# Substitutions in a nanobody designed against *Thermotoga maritima* glucokinase

The starting design was a 123-residue nanobody modelled against helices and an adjoining loop of *Thermotoga maritima* glucokinase, the enzyme that phosphorylates glucose. All structures and binding outcomes described here were computed rather than measured.

Target sequence: MPKLKLIGVDLGGTTFSVGLVSEDGKILKKVTRDTLVENGKEDVIRRIAETILEVSDGEEAPYVGIGSPGSIDRENGIVRFSPNFPDWHNVPLTDELAKRTGKKVFLENDANAFVLGEKWFGAGRGHDHIVALTLGTGIGGGVVTHGYLLTGRDGIGAELGHVVVEPNGPMCNCGTRGCLEAVASATAIRRFLREGYKKYHSSLVYKLAGSPEKADAKHLFDAARQGDRFALMIRDRVVDALARAVAGYIHIFNPEIVIIGGGISRAGEILFGPLREKVVDYIMPSFVGTYEVVASPLVEDAGILGAASIIKERIGG

Starting design: EVQLVESGGGLVQPGGSLRLSCAASGRSFQWYDMDWVRQAPGKGLEWVSEISIDSGYTEYPDSVKGRFTISRDNAKNTLYLQMNSLRPEDTAVYYCARLDYDESSGEYTFDVRGQGTLVTVSS

Residues are numbered sequentially along each chain, not by an antibody scheme. In CDR1, W31 lay against target D236, R237 and D240, while D33 paired with target K199. CDR2 reached target K199, Y200, R229 and M233, and CDR3 met target N168, R191 and E195. Each round altered the best design so far, termed the baseline.

## Round 1: S52F

The S52F variant was predicted to be impaired in binding. In CDR2, S52 had only grazed target Y200, and with phenylalanine the binder could not be placed reliably. The ring may have been too bulky for this position, and serine was retained.

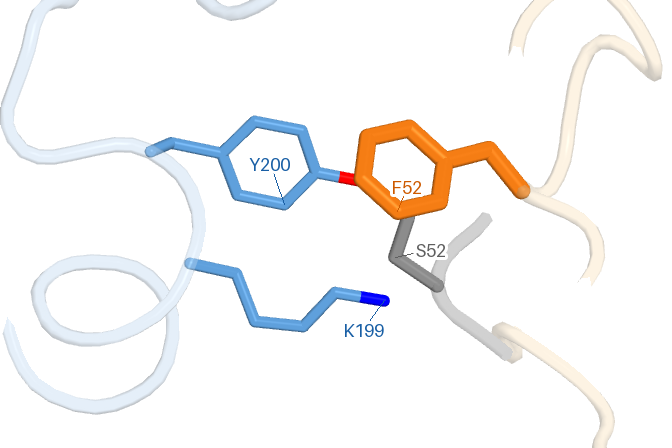
S52F is shown with the old side chain in gray, the new one in orange, and target K199 and Y200 in blue. These views use one predicted model apiece and draw its polar contacts as dashes; the text goes by what most predictions agree on, which may be fewer bonds.

## Round 2: R27F

The R27F substitution greatly enhanced predicted affinity. In CDR1, R27 had formed a salt bridge with target D240 and a hydrogen bond to Y282, but lay close to the target's positive R244 and K278. F27 only brushed target P167 and N168, while binder G26 gained a backbone hydrogen bond to N168. The benefit therefore probably came from relieved repulsion and a resettled loop more than from aromatic packing. R27F entered the baseline.

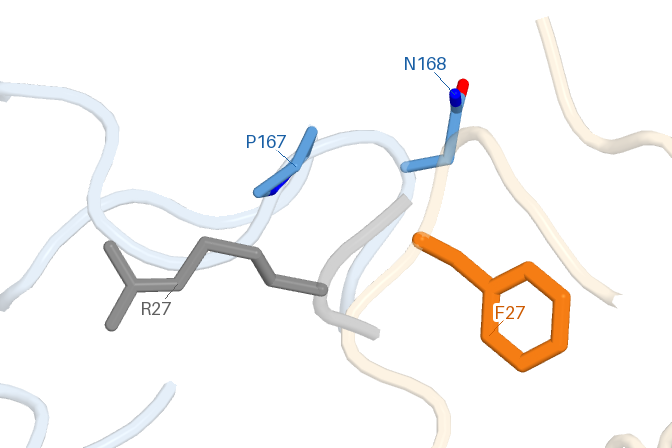
R27F is shown with target P167 and N168, the old binder overlaid on the new pose.

## Round 3: D54N

For D54N, the computed verdict was much weaker binding than the baseline. D54, in CDR2, had formed a salt bridge with target R229 and rested against M233. Asparagine is similar in shape but uncharged, and the variant had no dependable pose, suggesting that the charge mattered. It was set aside.

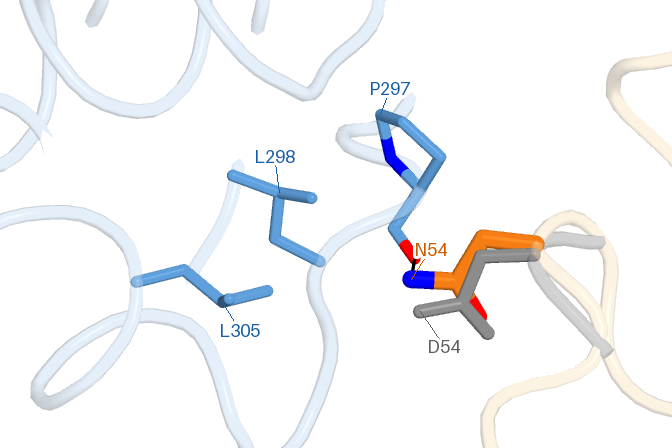
D54N is shown with target P297, L298 and L305, the old binder overlaid on the new pose.

## Round 4: D54S

With D54S, the complex was predicted to form far less readily. Serine, short and neutral, could not replace the ion pair with target R229, which plausibly explained why the binder's placement was again uncertain. D54 was kept.

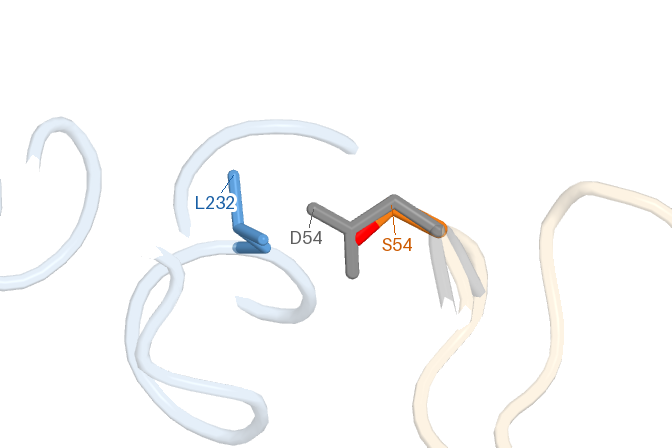
D54S is shown with target L232, the old binder overlaid on the new pose.

## Round 5: E50L

The E50L variant was expected to bind far less tightly than the baseline. E50, in CDR2, had formed a salt bridge with target K199. Leucine offers a lysine no countercharge, a likely reason why no convincing complex emerged. The baseline stood.

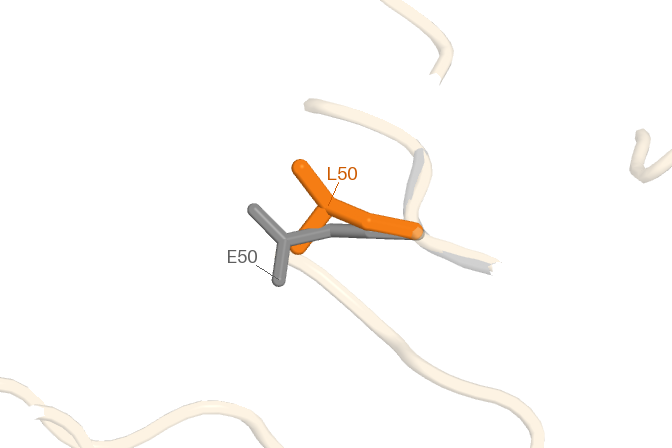
E50L is shown with the old binder overlaid on the new pose and no target residue near enough to draw.

## Round 6: E50I

In predicted binding, the E50I variant was severely impaired. Isoleucine also removed the carboxylate facing target K199 and left the pose unresolved. The shared result of differently branched side chains pointed to lost charge more than shape, and E50 stayed.

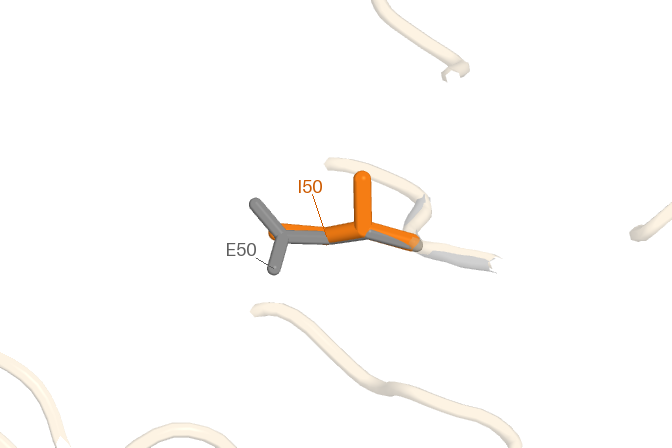
E50I is shown with the old binder overlaid on the new pose and no target residue within drawing range.

## Round 7: S28Y

The S28Y substitution was about neutral for predicted affinity. In CDR1, S28 had rested on target E166, and tyrosine extended this to P167 and R244, hydrogen bonding to the latter. Hydrogen bonds also appeared from binder Y32 to target R237, and from binder S52 and I53 to target Y200. The contacts did not explain the lack of benefit, and the substitution was not adopted.

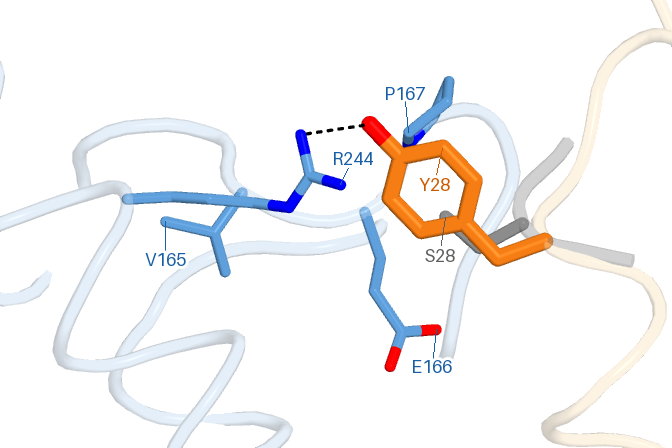
S28Y is shown with target V165, E166, P167 and R244.

## Round 8: S28I

For S28I, the prediction was improved binding over the baseline. Isoleucine kept serine's contact with target E166 and added P167. A compact hydrophobic group may have suited the proline ring at less conformational cost than tyrosine, which had also reached it. S28I was carried forward with R27F.

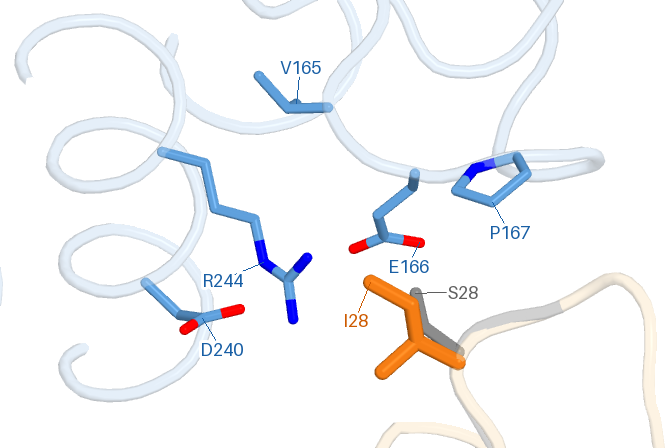
S28I is shown with target V165, E166, P167, D240 and R244.

## Round 9: G26Y

With G26Y, the modelled complex formed about as readily as before. This CDR1 position kept its backbone hydrogen bond to target N168, and binder E50 gained packing against target K199. A main-chain interaction presumably had little use for the added ring, and glycine remained.

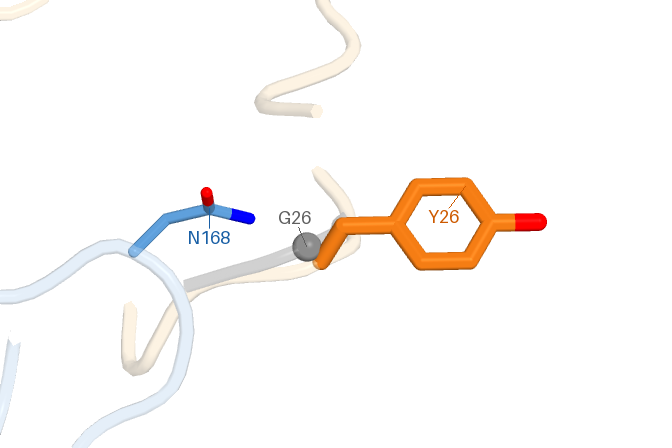
G26Y is shown with target N168.

## Round 10: D54W and Y108H

The variant combining D54W and Y108H was expected to bind far less tightly than the baseline. D54 had paired with target R229, and Y108, in CDR3, had hydrogen bonded to the backbone of target E195. No trustworthy pose was obtained. Losing the acid may have sufficed, as in earlier rounds, but the effect of Y108H could not be separated. Neither was kept.

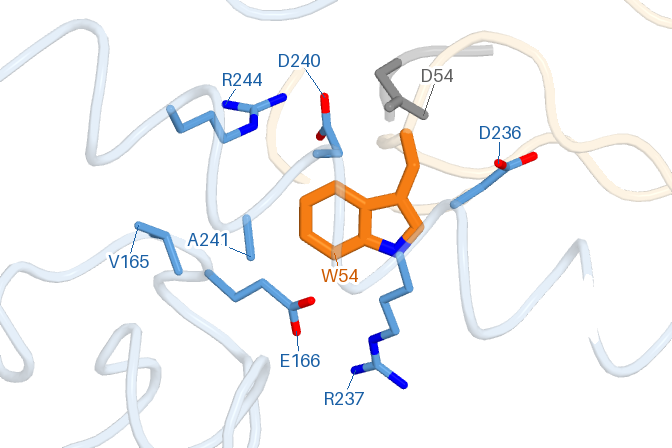
D54W is shown with target residues including E166, D236, R237 and D240, the old binder overlaid on the new pose.

## Round 11: Y101N

Predicted binding of the Y101N variant was essentially unchanged. Like the CDR3 tyrosine, asparagine lay against target E195, and it added a hydrogen bond there. Binder D33, E50 and S52 also gained contacts around target K199 and Y200. The ring thus appeared dispensable, but the baseline retained Y101.

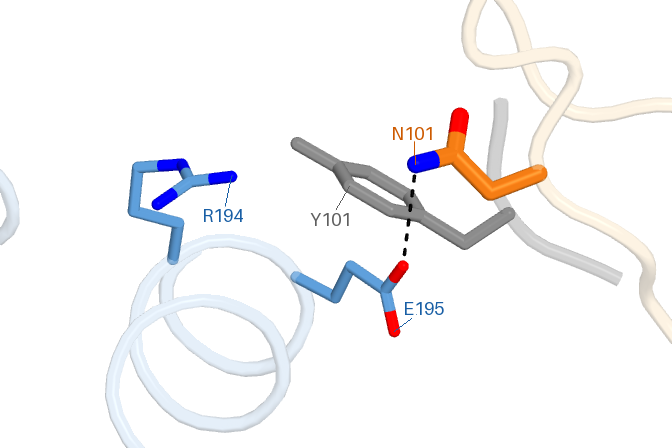
Y101N is shown with target R194 and E195.

## Round 12: I53M and L99E

Together, I53M and L99E enhanced predicted affinity. In CDR2, methionine lay against target M233 as isoleucine had. In CDR3, L99 had scarcely reached target K199, whereas E99 formed a salt bridge with it, alongside binder D33 and E50. That pairing offered a plausible explanation, although neither substitution was tested alone. Both entered the baseline.

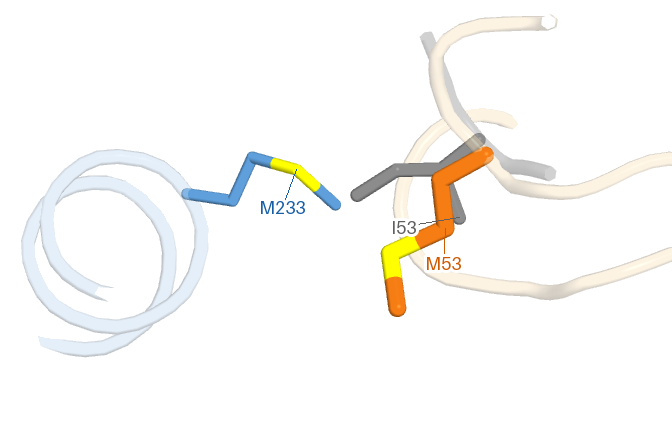
I53M is shown with target M233.

## Round 13: F27M and Y57W

For F27M with Y57W, the computed verdict was weakened binding. Position 27 remained in marginal contact with target P167, while tryptophan in CDR2 extended tyrosine's contact with target K199 to Y200. Elsewhere, binder I28 and D33 gained contacts and R98 no longer lay near target R177. However, binder Y32 lost its hydrogen bonds to target E166 and R237, and binder E103 approached the like-charged target E195. These costs may have prevailed, but could not be assigned to either substitution. Both were dropped.

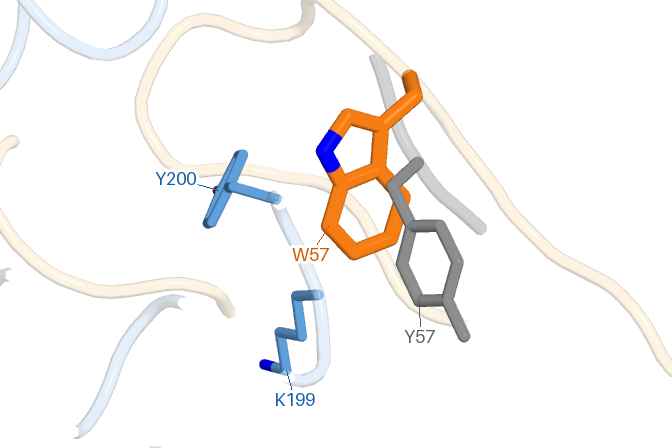
Y57W is shown with target K199 and Y200.

## Round 14: M53W

Taken alone, M53W was expected to make binding slightly less tight. Tryptophan still met target M233, and binder E107 gained a salt bridge with target K198. However, binder D54 and E103 lost their packing against target M233 and R191, respectively, perhaps because the larger ring shifted the fit. M53 was retained.

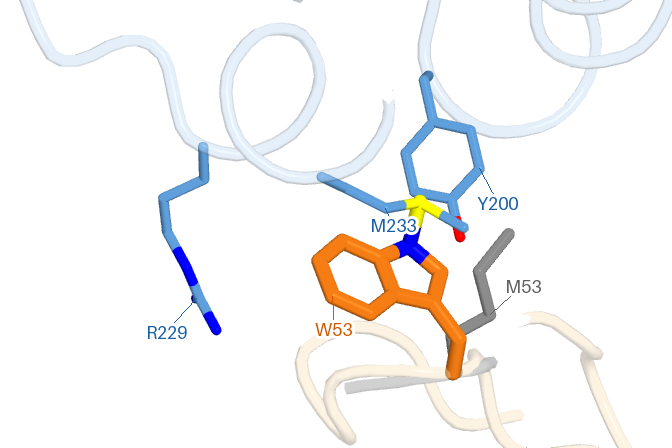
M53W is shown with target Y200, R229 and M233.

## The design carrying R27F, S28I, I53M and L99E

The best design overall came from round 12 and was predicted to bind far better than the start, with a confidently modelled interface.

Final design: EVQLVESGGGLVQPGGSLRLSCAASGFIFQWYDMDWVRQAPGKGLEWVSEISMDSGYTEYPDSVKGRFTISRDNAKNTLYLQMNSLRPEDTAVYYCAREDYDESSGEYTFDVRGQGTLVTVSS

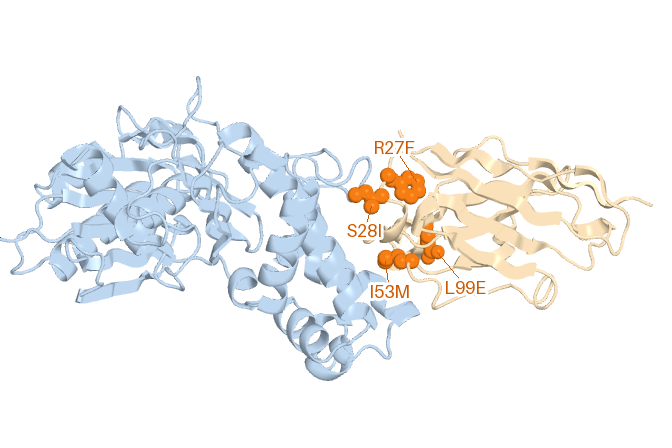
The final complex is shown with the target in pale blue, the binder in pale orange, and side chains differing from the start as orange spheres.

The predictions favored acidic side chains facing the target's basic helical residues: binder D54 against R229, and D33, E50 and E99 around K199. They also favored moderately sized hydrophobic groups, with I28 at target P167 and M53 at target M233. Binder W31 and Y32 supplied aromatic packing and hydrogen bonds near target R237, although neither was varied. Binder positions 26 and 101 tolerated the alternatives tried.

The predictions argued most strongly against removing the acid at binder position 50 or 54, and against arginine at 27 near target R244 and K278, where neutral phenylalanine served far better. Large aromatic side chains were disfavored at 52, slightly at 53, and possibly at 57 when larger than tyrosine.